# Antibody mutations against a peptidyl-prolyl cis-trans isomerase

The target is a peptidyl-prolyl cis-trans isomerase, an enzyme that speeds rotation about the peptide bond preceding proline. Its site includes an aromatic-rich pocket, neighbouring loops and a stretch of strands bearing both nonpolar and charged side chains.

Target sequence: MTAEVKIDDIVVGDGKAAARGALVTAHYRGWLEDGTEFDSSHKRGEPFRCVLSNNKVIQGWILGLHGMQVGGTRKLWVPAALAYGERQVGLIPPHSNLIFEIELLEVLTRD

Starting antibody Fv: VH: EVQLQQSGAELVKAGASVKLSCPASGLESQILESHWVKQRPEQGLEWIGRISTIDLETKFDPKFQGKATITADTSSNTAYLQLSSLTSEDTAVYYCARGNGLAMHYWGQGTTLTVSS VL: DIQMTQSSSSFSVSLGDRVTITCKATEDIYFFLAWYQQKPGSAPRLLISGVPYLQTGVPSRFSGSGSGKDYTLSITSLQTEDVATYYCQQDYSDVVTFGGGTKLEIK

Modelled complex:
């Protein structure tokens, strides 16, 4: 059984590419399929930083940001199995597929 | 608004166990970790462990292995800390905190545990 | 495990001072460093997450810097409400560790 993220590159960046294990800095917005916005780093007024690894971020981000270059913007469709699965998280009901728009601002790797 | 409302103070006898709770509300979707932190009177902060709300996997400081158990109920957005075989060394304030894998963004008010002989 | 050392356990300070608090890790932590302020009787408050990002609502007189193993928290023009204990914390490894704390006291 293969769940997969659907990726649409809105803007292709020209900077460093993200990969598993990288520390990324991004702005994002997230929606339910019905158009309800459940989260936005823009509304908080600061970008979000995370490591693209298990238990630090949902699998859909690890897969969906792989190869994305700094300066880019991607839209992701993330199936529930690669997001929160059966769990309720804030406004996100159980079994929700999610839509994200992500601007990648910085990538740092362990060298 | 994010609120972490920890359970009330506990007075327990040495040798007993205690379970502390930390219901949370208003959390951002990307705040996926619950942490527990110990602070003995007039001492620094000691990390006990964490639980990920993605898969309920736990990690602990080695010195709390066997002493502490961390669980979560994602439907009620509540984290729990259980401490077993209590001694006077367990007398402390216990904080719950929620974070994003870089920092602990939101902290509860602390629960004072007093262990009596 | 990664150990975090704050070399000074306390500073005697005056209002208006520039104060610099240092934190050293035993290994590179790649900006996975946070700073917390704790006042007596209160929970810690996050000041800086993933150097140099200041948390919302934290006064601009606070700043964080550093890289590799060496990190600093700076306070320009110290105010009375800044008298507290300050902790650094790493979350680069699976085991989170705090520094021992640095207490600011008015002289």
């Amino acid at each position: 059984m293969t769940a997969e993220v659907k990726i649409d590159d809105i803007v292709v960046g020209d900077g460093k590419a993200a990969a598993r294990g990288a520390l990324v800095t991004a702005h994002y917005r997230g929606w339910l399929e019905d158009g309800t916005e459940f989260d936005s780093s823009h509304k908080r007024g600061e970008p979000f930083r995370c490591v693209l690894s298990n238990n630090k971020v949902i699998q859909g981000w690890i897969l969906g940001l792989h190869g994305m270059q700094v300066g880019g913007t991607r839209k992701l469709w993330v199936p529930a199995a690669l997001a929160y699965g059966e769990r309720q998280v804030g406004l996100i009901p159980p079994h929700s597929n999610l839509i994200f728009e992500i601007e990648l601002l910085e990538v740092l790797t362990r060298d | 608004e994010v609120q972490l409302q920890q359970s009330g103070a506990e007075l327990v006898k040495a040798g007993a166990s205690v379970k502390l709770s930390c219901p949370a509300s208003g959390l951002e979707s990307q705040i996926l970790e619950s942490h527990w932190v110990k602070q003995r009177p007039e001492q620094g902060l000691e990390w006990i462990g964490r639980i990920s709300t993605i898969d309920l996997e736990t990690k602990f400081d080695p010195k709390f292995q066997g002493k502490a158990t961390i669980t979560a109920d994602t439907s009620s957005n509540t984290a729990y800390l259980q401490l077993s075989s209590l001694t006077s060394e367990d007398t402390a304030v216990y904080y719950c905190a929620r974070g994003n894998g870089l920092a602990m963004h939101y902290w509860g008010q602390g629960t004072t545990l007093t262990v009596s002989s | 495990d990664i150990q975090m050392t704050q070399s000074s356990s306390s500073f005697s300070v005056s209002l208006g001072d520039r104060v610099t608090i240092t934190c050293k890790a035993t290994e590179d932590i790649y900006f996975f460093l946070a700073w917390y302020q704790q006042k007596p009787g209160s929970a810690p408050r996050l000041l800086i997450s993933g150097v140099p990002y200041l948390q919302t609502g934290v006064p601009s007189r606070f700043s964080g810097s550093g890289s590799g193993k060496d990190y600093t928290l700076s306070i320009t023009s110290l105010q009375t409400e800044d008298v507290a204990t300050y902790y650094c914390q790493q979350d680069y490894s699976d085991v989170v560790t705090f520094g021992g704390g640095t207490k600011l006291e008015i002289k």

All structures and binding outcomes here come from computation rather than measurement. Antibody residues are marked VH or VL, unmarked residues belong to the target, and numbering is sequential along each chain. Each candidate is made from and compared with the baseline, the best design so far.

## VH I54D

Problem: What happens when VH I54D puts an acid in CDR-H2?

Solution: The mutation is predicted to be damaging and is dropped. Isoleucine rests against target V57 and I58, and its backbone hydrogen-bonds to R87. Aspartate yields no reliable pose, plausibly because a charge suits those nonpolar neighbours poorly.

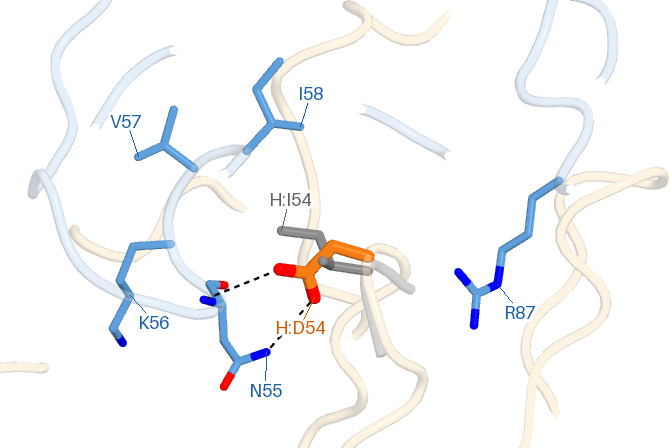
VH I54D near target V57, I58 and R87, with the old side chain gray, the new one orange and target residues blue. The close-ups each come from a single predicted structure, whose polar contacts are dashed; only those that persist from model to model count as bonds in the text.

## VH S29R

Problem: How does the long, basic side chain of VH S29R fare in CDR-H1?

Solution: It is expected to reduce affinity, so serine stays. Serine touches target F38 and hydrogen-bonds to D39 and, through its backbone, Y84. The arginine complex cannot be modelled confidently, which may reflect a lack of room.

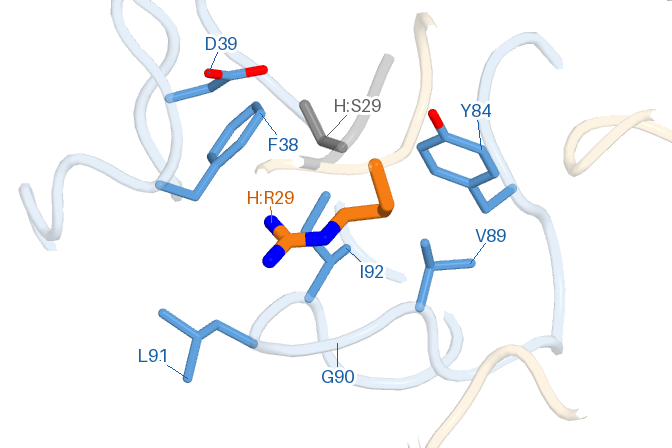
VH S29R beside target F38, D39 and Y84.

## VH Q30M

Problem: What follows when VH Q30M replaces a CDR-H1 amide with a thioether?

Solution: This is predicted to be advantageous and becomes the baseline. Methionine keeps glutamine's contacts with target Y28 and F48 and also reaches W61 and F100. A flexible, nonpolar chain probably matches this aromatic pocket better than a polar one.

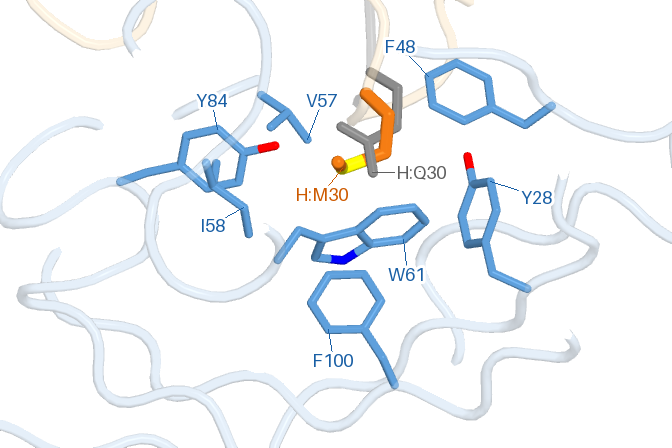
VH Q30M among target Y28, F48, W61 and F100.

## VL Y92F

Problem: Does removing a CDR-L3 hydroxyl with VL Y92F matter?

Solution: Reduced affinity is expected, and the baseline stands. Tyrosine lies against target R110, whereas phenylalanine leaves the pose uncertain. The hydroxyl may suit this charged neighbour, but no specific hydrogen bond explains the loss.

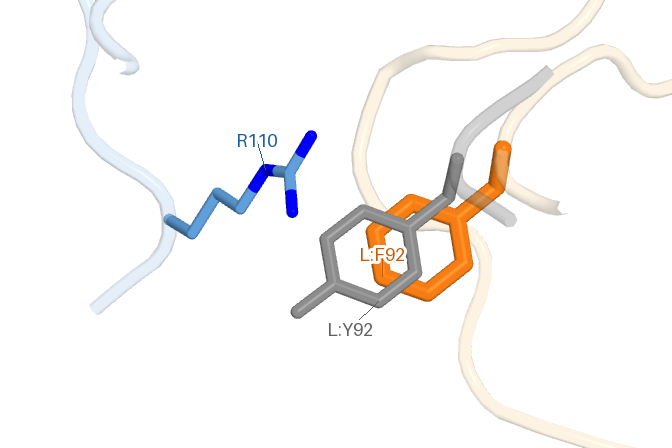
VL Y92F next to target R110.

## VH N100S

Problem: What does shortening a CDR-H3 side chain with VH N100S do?

Solution: The mutation is predicted to be tolerated, without benefit, and is not kept. Both residues touch target F48 and hydrogen-bond to the R49 backbone, so either appears adequate. An added contact between VL F32 and target R110 makes no evident difference.

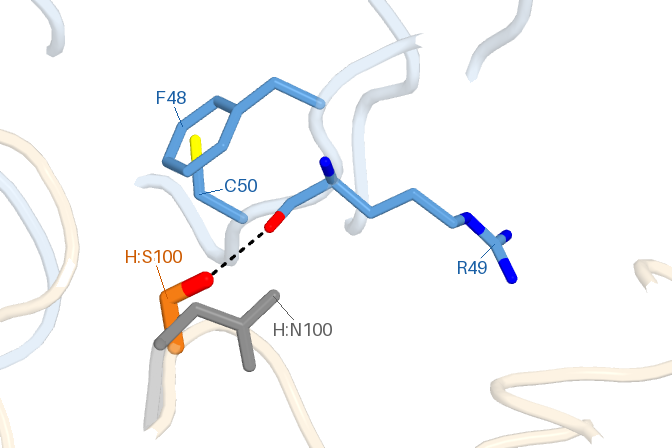
VH N100S with target F48, R49 and C50.

## VH D55T

Problem: How does removing a CDR-H2 charge through VH D55T affect the design?

Solution: Predicted affinity is about the same, so aspartate remains. Threonine preserves the hydrogen bond to target N55 and adds packing there, suggesting that the charge is dispensable. Nearby, VH L32 loses contact with target Y84, and VH I54 with N55.

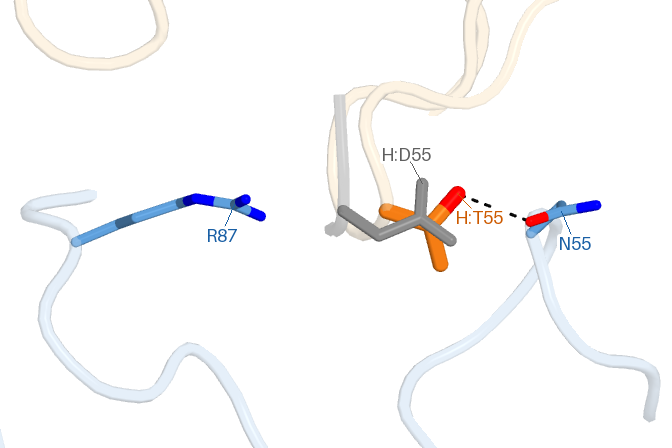
VH D55T near target N55 and R87.

## VH I54L

Problem: What comes of moving a side-chain branch in CDR-H2 with VH I54L?

Solution: Leucine is predicted to be tolerated but no better, leaving the baseline unchanged. It retains contacts with target N55, V57 and R87 and adds I58 and Y84, while VH T74 parts from R87. Given the aspartate result, nonpolar character seems more important here than exact shape.

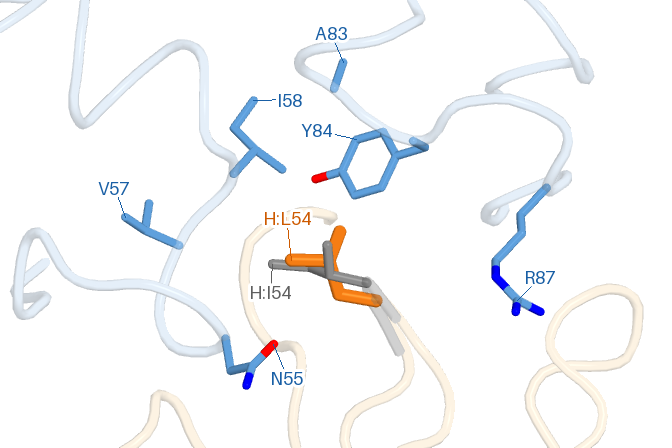
VH I54L among target N55, V57, I58, Y84 and R87.

## VH G101Y

Problem: How does CDR-H3 respond to the aromatic ring of VH G101Y?

Solution: The candidate is expected to reduce affinity greatly and is discarded. Glycine's backbone hydrogen-bonds to target K56, but no dependable pose emerges with tyrosine. The ring may crowd the interface or distort the loop.

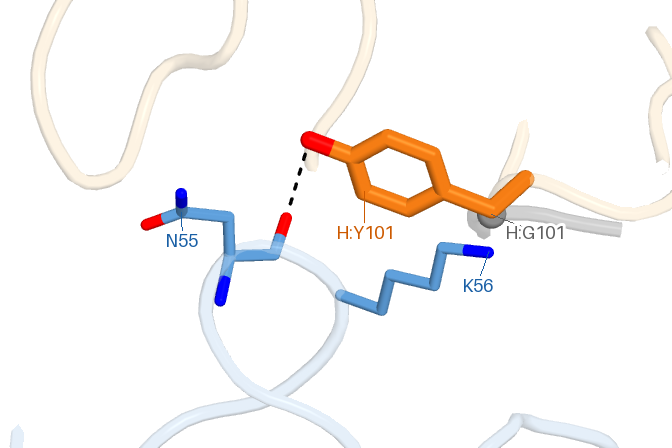
VH G101Y beside target N55 and K56.

## VH L32P

Problem: What is the effect of placing proline in CDR-H1 with VH L32P?

Solution: It is expected to enhance affinity greatly and joins the baseline. Leucine touches target V57 and Y84, while proline meets K56. Framework residue VH T74 leaves target R87 to pack against V89 and hydrogen-bond to the Q88 and G90 backbones. Packing is lost between VH N100 and target F48, and between VL Y92 and R110. Proline may stiffen the loop in a shape that seats VH more favorably.

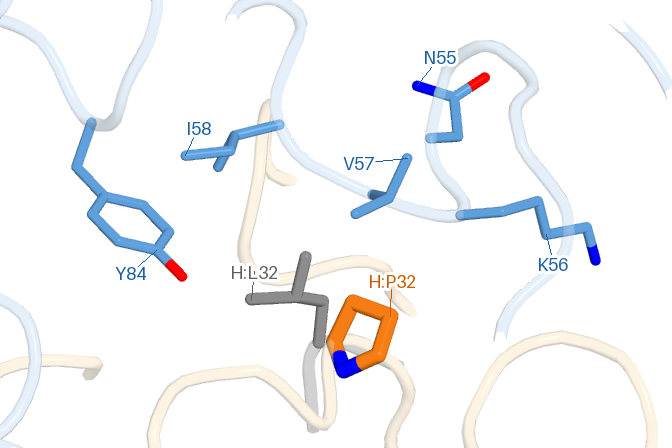
VH L32P with target K56, V57 and Y84.

## VH G101A

Problem: What does a methyl group do when VH G101A adds it to CDR-H3?

Solution: It is predicted to be damaging, so glycine stays. Alanine touches target V51 and K56 but lacks glycine's backbone hydrogen bond to K56. Also lost are the VL D91 salt bridge to K56, the VH D55 bond to N55 and VL Y53 packing against L23. With tyrosine also disfavored, this position probably needs glycine's size or backbone freedom.

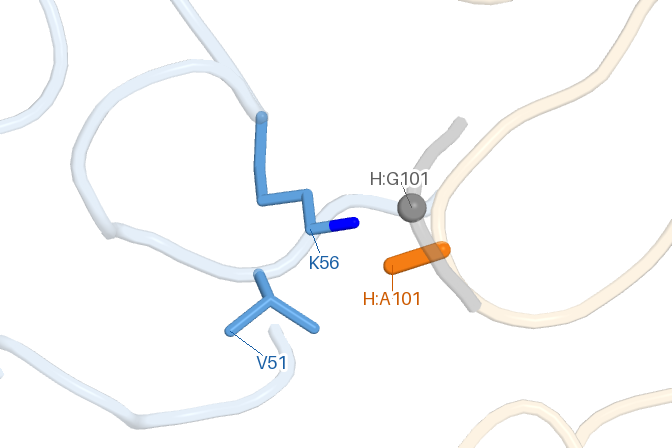
VH G101A near target V51 and K56.

## VL Y30H

Problem: How does exchanging rings in CDR-L1 through VL Y30H turn out?

Solution: A large reduction in affinity is expected, and tyrosine is retained. Both rings lie against target R110, and histidine adds a hydrogen bond to its backbone as VL Y92 regains contact with it. However, VH D55, VH L56 and VH T74 lose contacts with target N55, R87 and V89, respectively. These distant losses may outweigh the local gains.

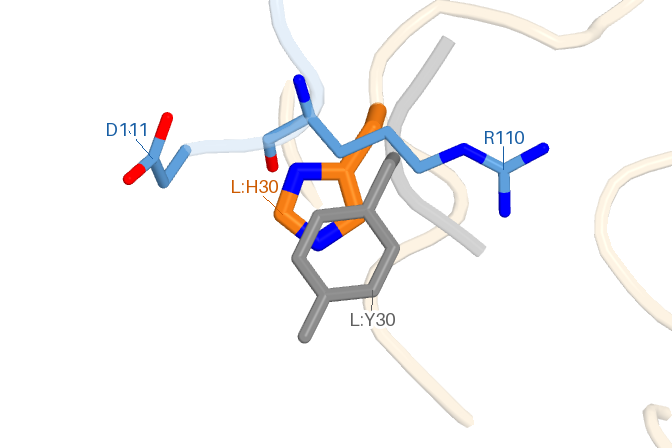
VL Y30H beside target R110 and D111.

## VL F31L

Problem: What happens when VL F31L makes an aromatic CDR-L1 residue aliphatic?

Solution: The mutation is predicted to be severely damaging and is set aside. Phenylalanine spans target L23, L108, T109 and R110, whereas leucine only grazes L108. New VL hydrogen bonds to target R49 and E46 apparently cannot replace the ring's broad coverage.

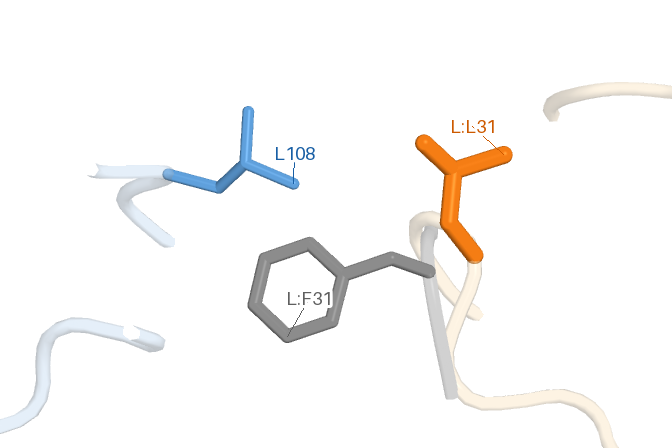
VL F31L near target L108, with the old binder laid onto the new pose.

## VL P52K

Problem: How does a positive charge in CDR-L2, from VL P52K, change matters?

Solution: Lysine is expected to enhance affinity and is carried forward. Proline has no consistent target contact, and lysine just brushes E106, while VL Y53 shifts from target L23 to L108. Charge attraction or a freer backbone could contribute, though so faint a contact leaves the cause unsettled.

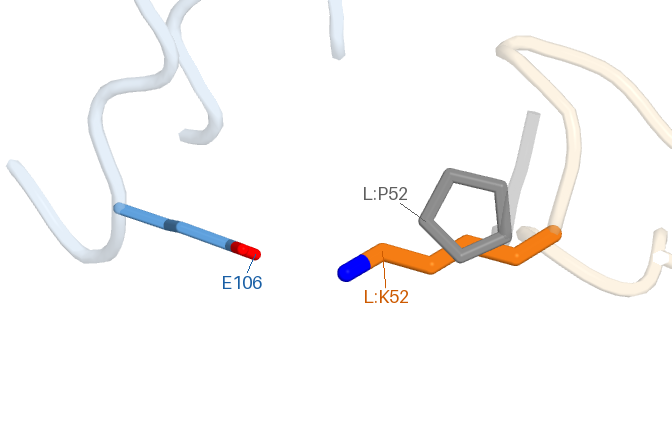
VL P52K next to target E106.

## VH S52G

Problem: What results when VH S52G removes a CDR-H2 side chain?

Solution: Glycine is predicted to be tolerated, with no gain, so serine remains. Serine touches target N55 and hydrogen-bonds to its backbone, while glycine makes no lasting contact. Those interactions seem to contribute little overall.

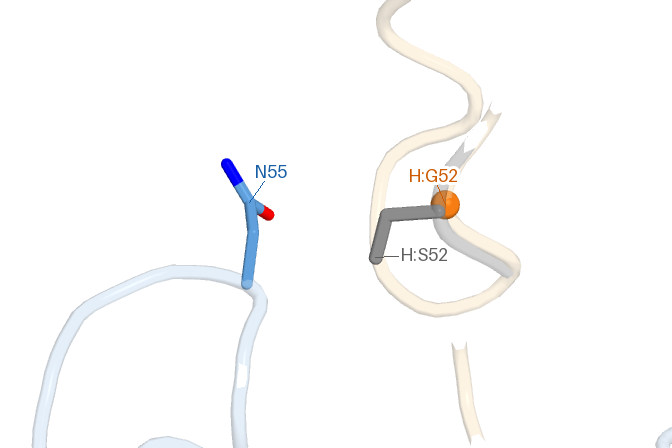
VH S52G beside target N55.

## VL F31T

Problem: How does the small, polar side chain of VL F31T perform in CDR-L1?

Solution: It is expected to reduce affinity sharply and is rejected. The ring's contacts with target L23, L108 and R110 disappear, and VH T74 loses its hold on V89 and G90. Together with the leucine result, this suggests a need for a broad aromatic surface.

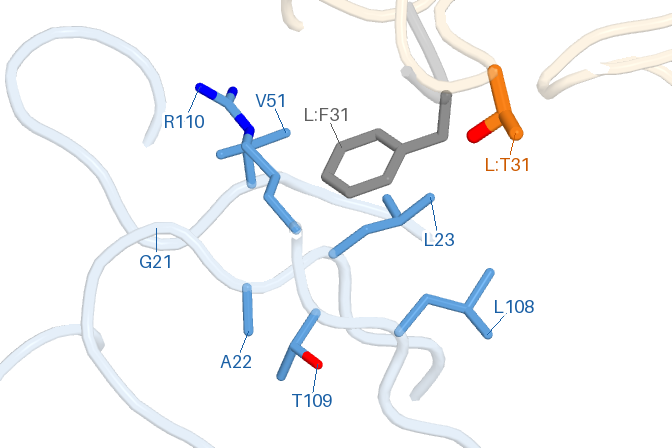
VL F31T with target L23, L108 and R110.

## VH E28Q

Problem: What does neutralizing a CDR-H1 acid with VH E28Q do?

Solution: Expected affinity is essentially unchanged, and the baseline keeps glutamate. Glutamine still lies against target R44 but forms no salt bridge, and VH S29 loses packing against D39. The bridge may be worth little because water competes for both charges.

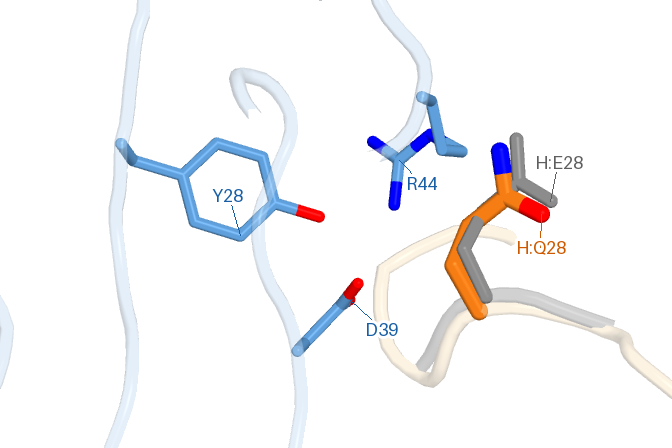
VH E28Q near target Y28, D39 and R44.

## The design with VH Q30M, VH L32P and VL P52K

The best design carries these three mutations. Its interface is modelled with confidence, and its predicted binding is far better than that of the starting design.

Final sequence: VH: EVQLQQSGAELVKAGASVKLSCPASGLESMIPESHWVKQRPEQGLEWIGRISTIDLETKFDPKFQGKATITADTSSNTAYLQLSSLTSEDTAVYYCARGNGLAMHYWGQGTTLTVSS VL: DIQMTQSSSSFSVSLGDRVTITCKATEDIYFFLAWYQQKPGSAPRLLISGVKYLQTGVPSRFSGSGSGKDYTLSITSLQTEDVATYYCQQDYSDVVTFGGGTKLEIK

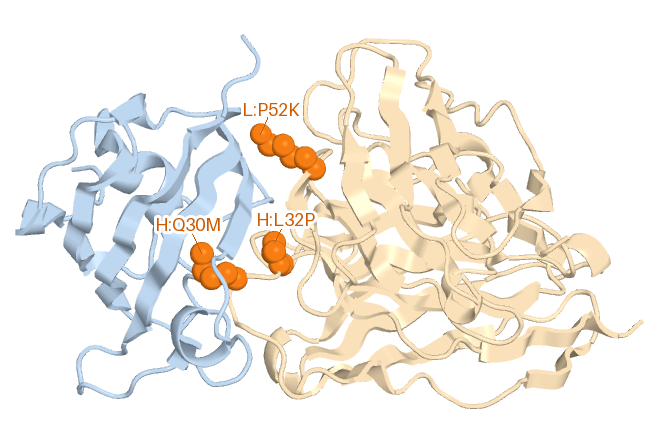
The whole final complex, with the target pale blue, the binder pale orange and side chains that differ from the start as orange spheres.

## What does this target want from a binder?

In VH, the predictions favor nonpolar VH M30 in the aromatic pocket, small VH S29 beside target D39, and VH P32 and VH G101 at target K56. VH position 54 suits isoleucine or leucine against target V57 and I58.

In VL, they favor aromatic rings around target L23, L108 and R110, especially VL Y30 and VL F31, along with VL K52 near target E106. Tyrosine is preferred to phenylalanine at VL position 92, although its contact comes and goes.

The polar positions VH 28, 52, 55 and 100 appear more forgiving. The predictions argue against an acid at VH 54, arginine at VH 29, a side chain at VH 101 and smaller replacements at VL 30 or 31. They also suggest judging any added contact alongside what the rest of the interface gives up.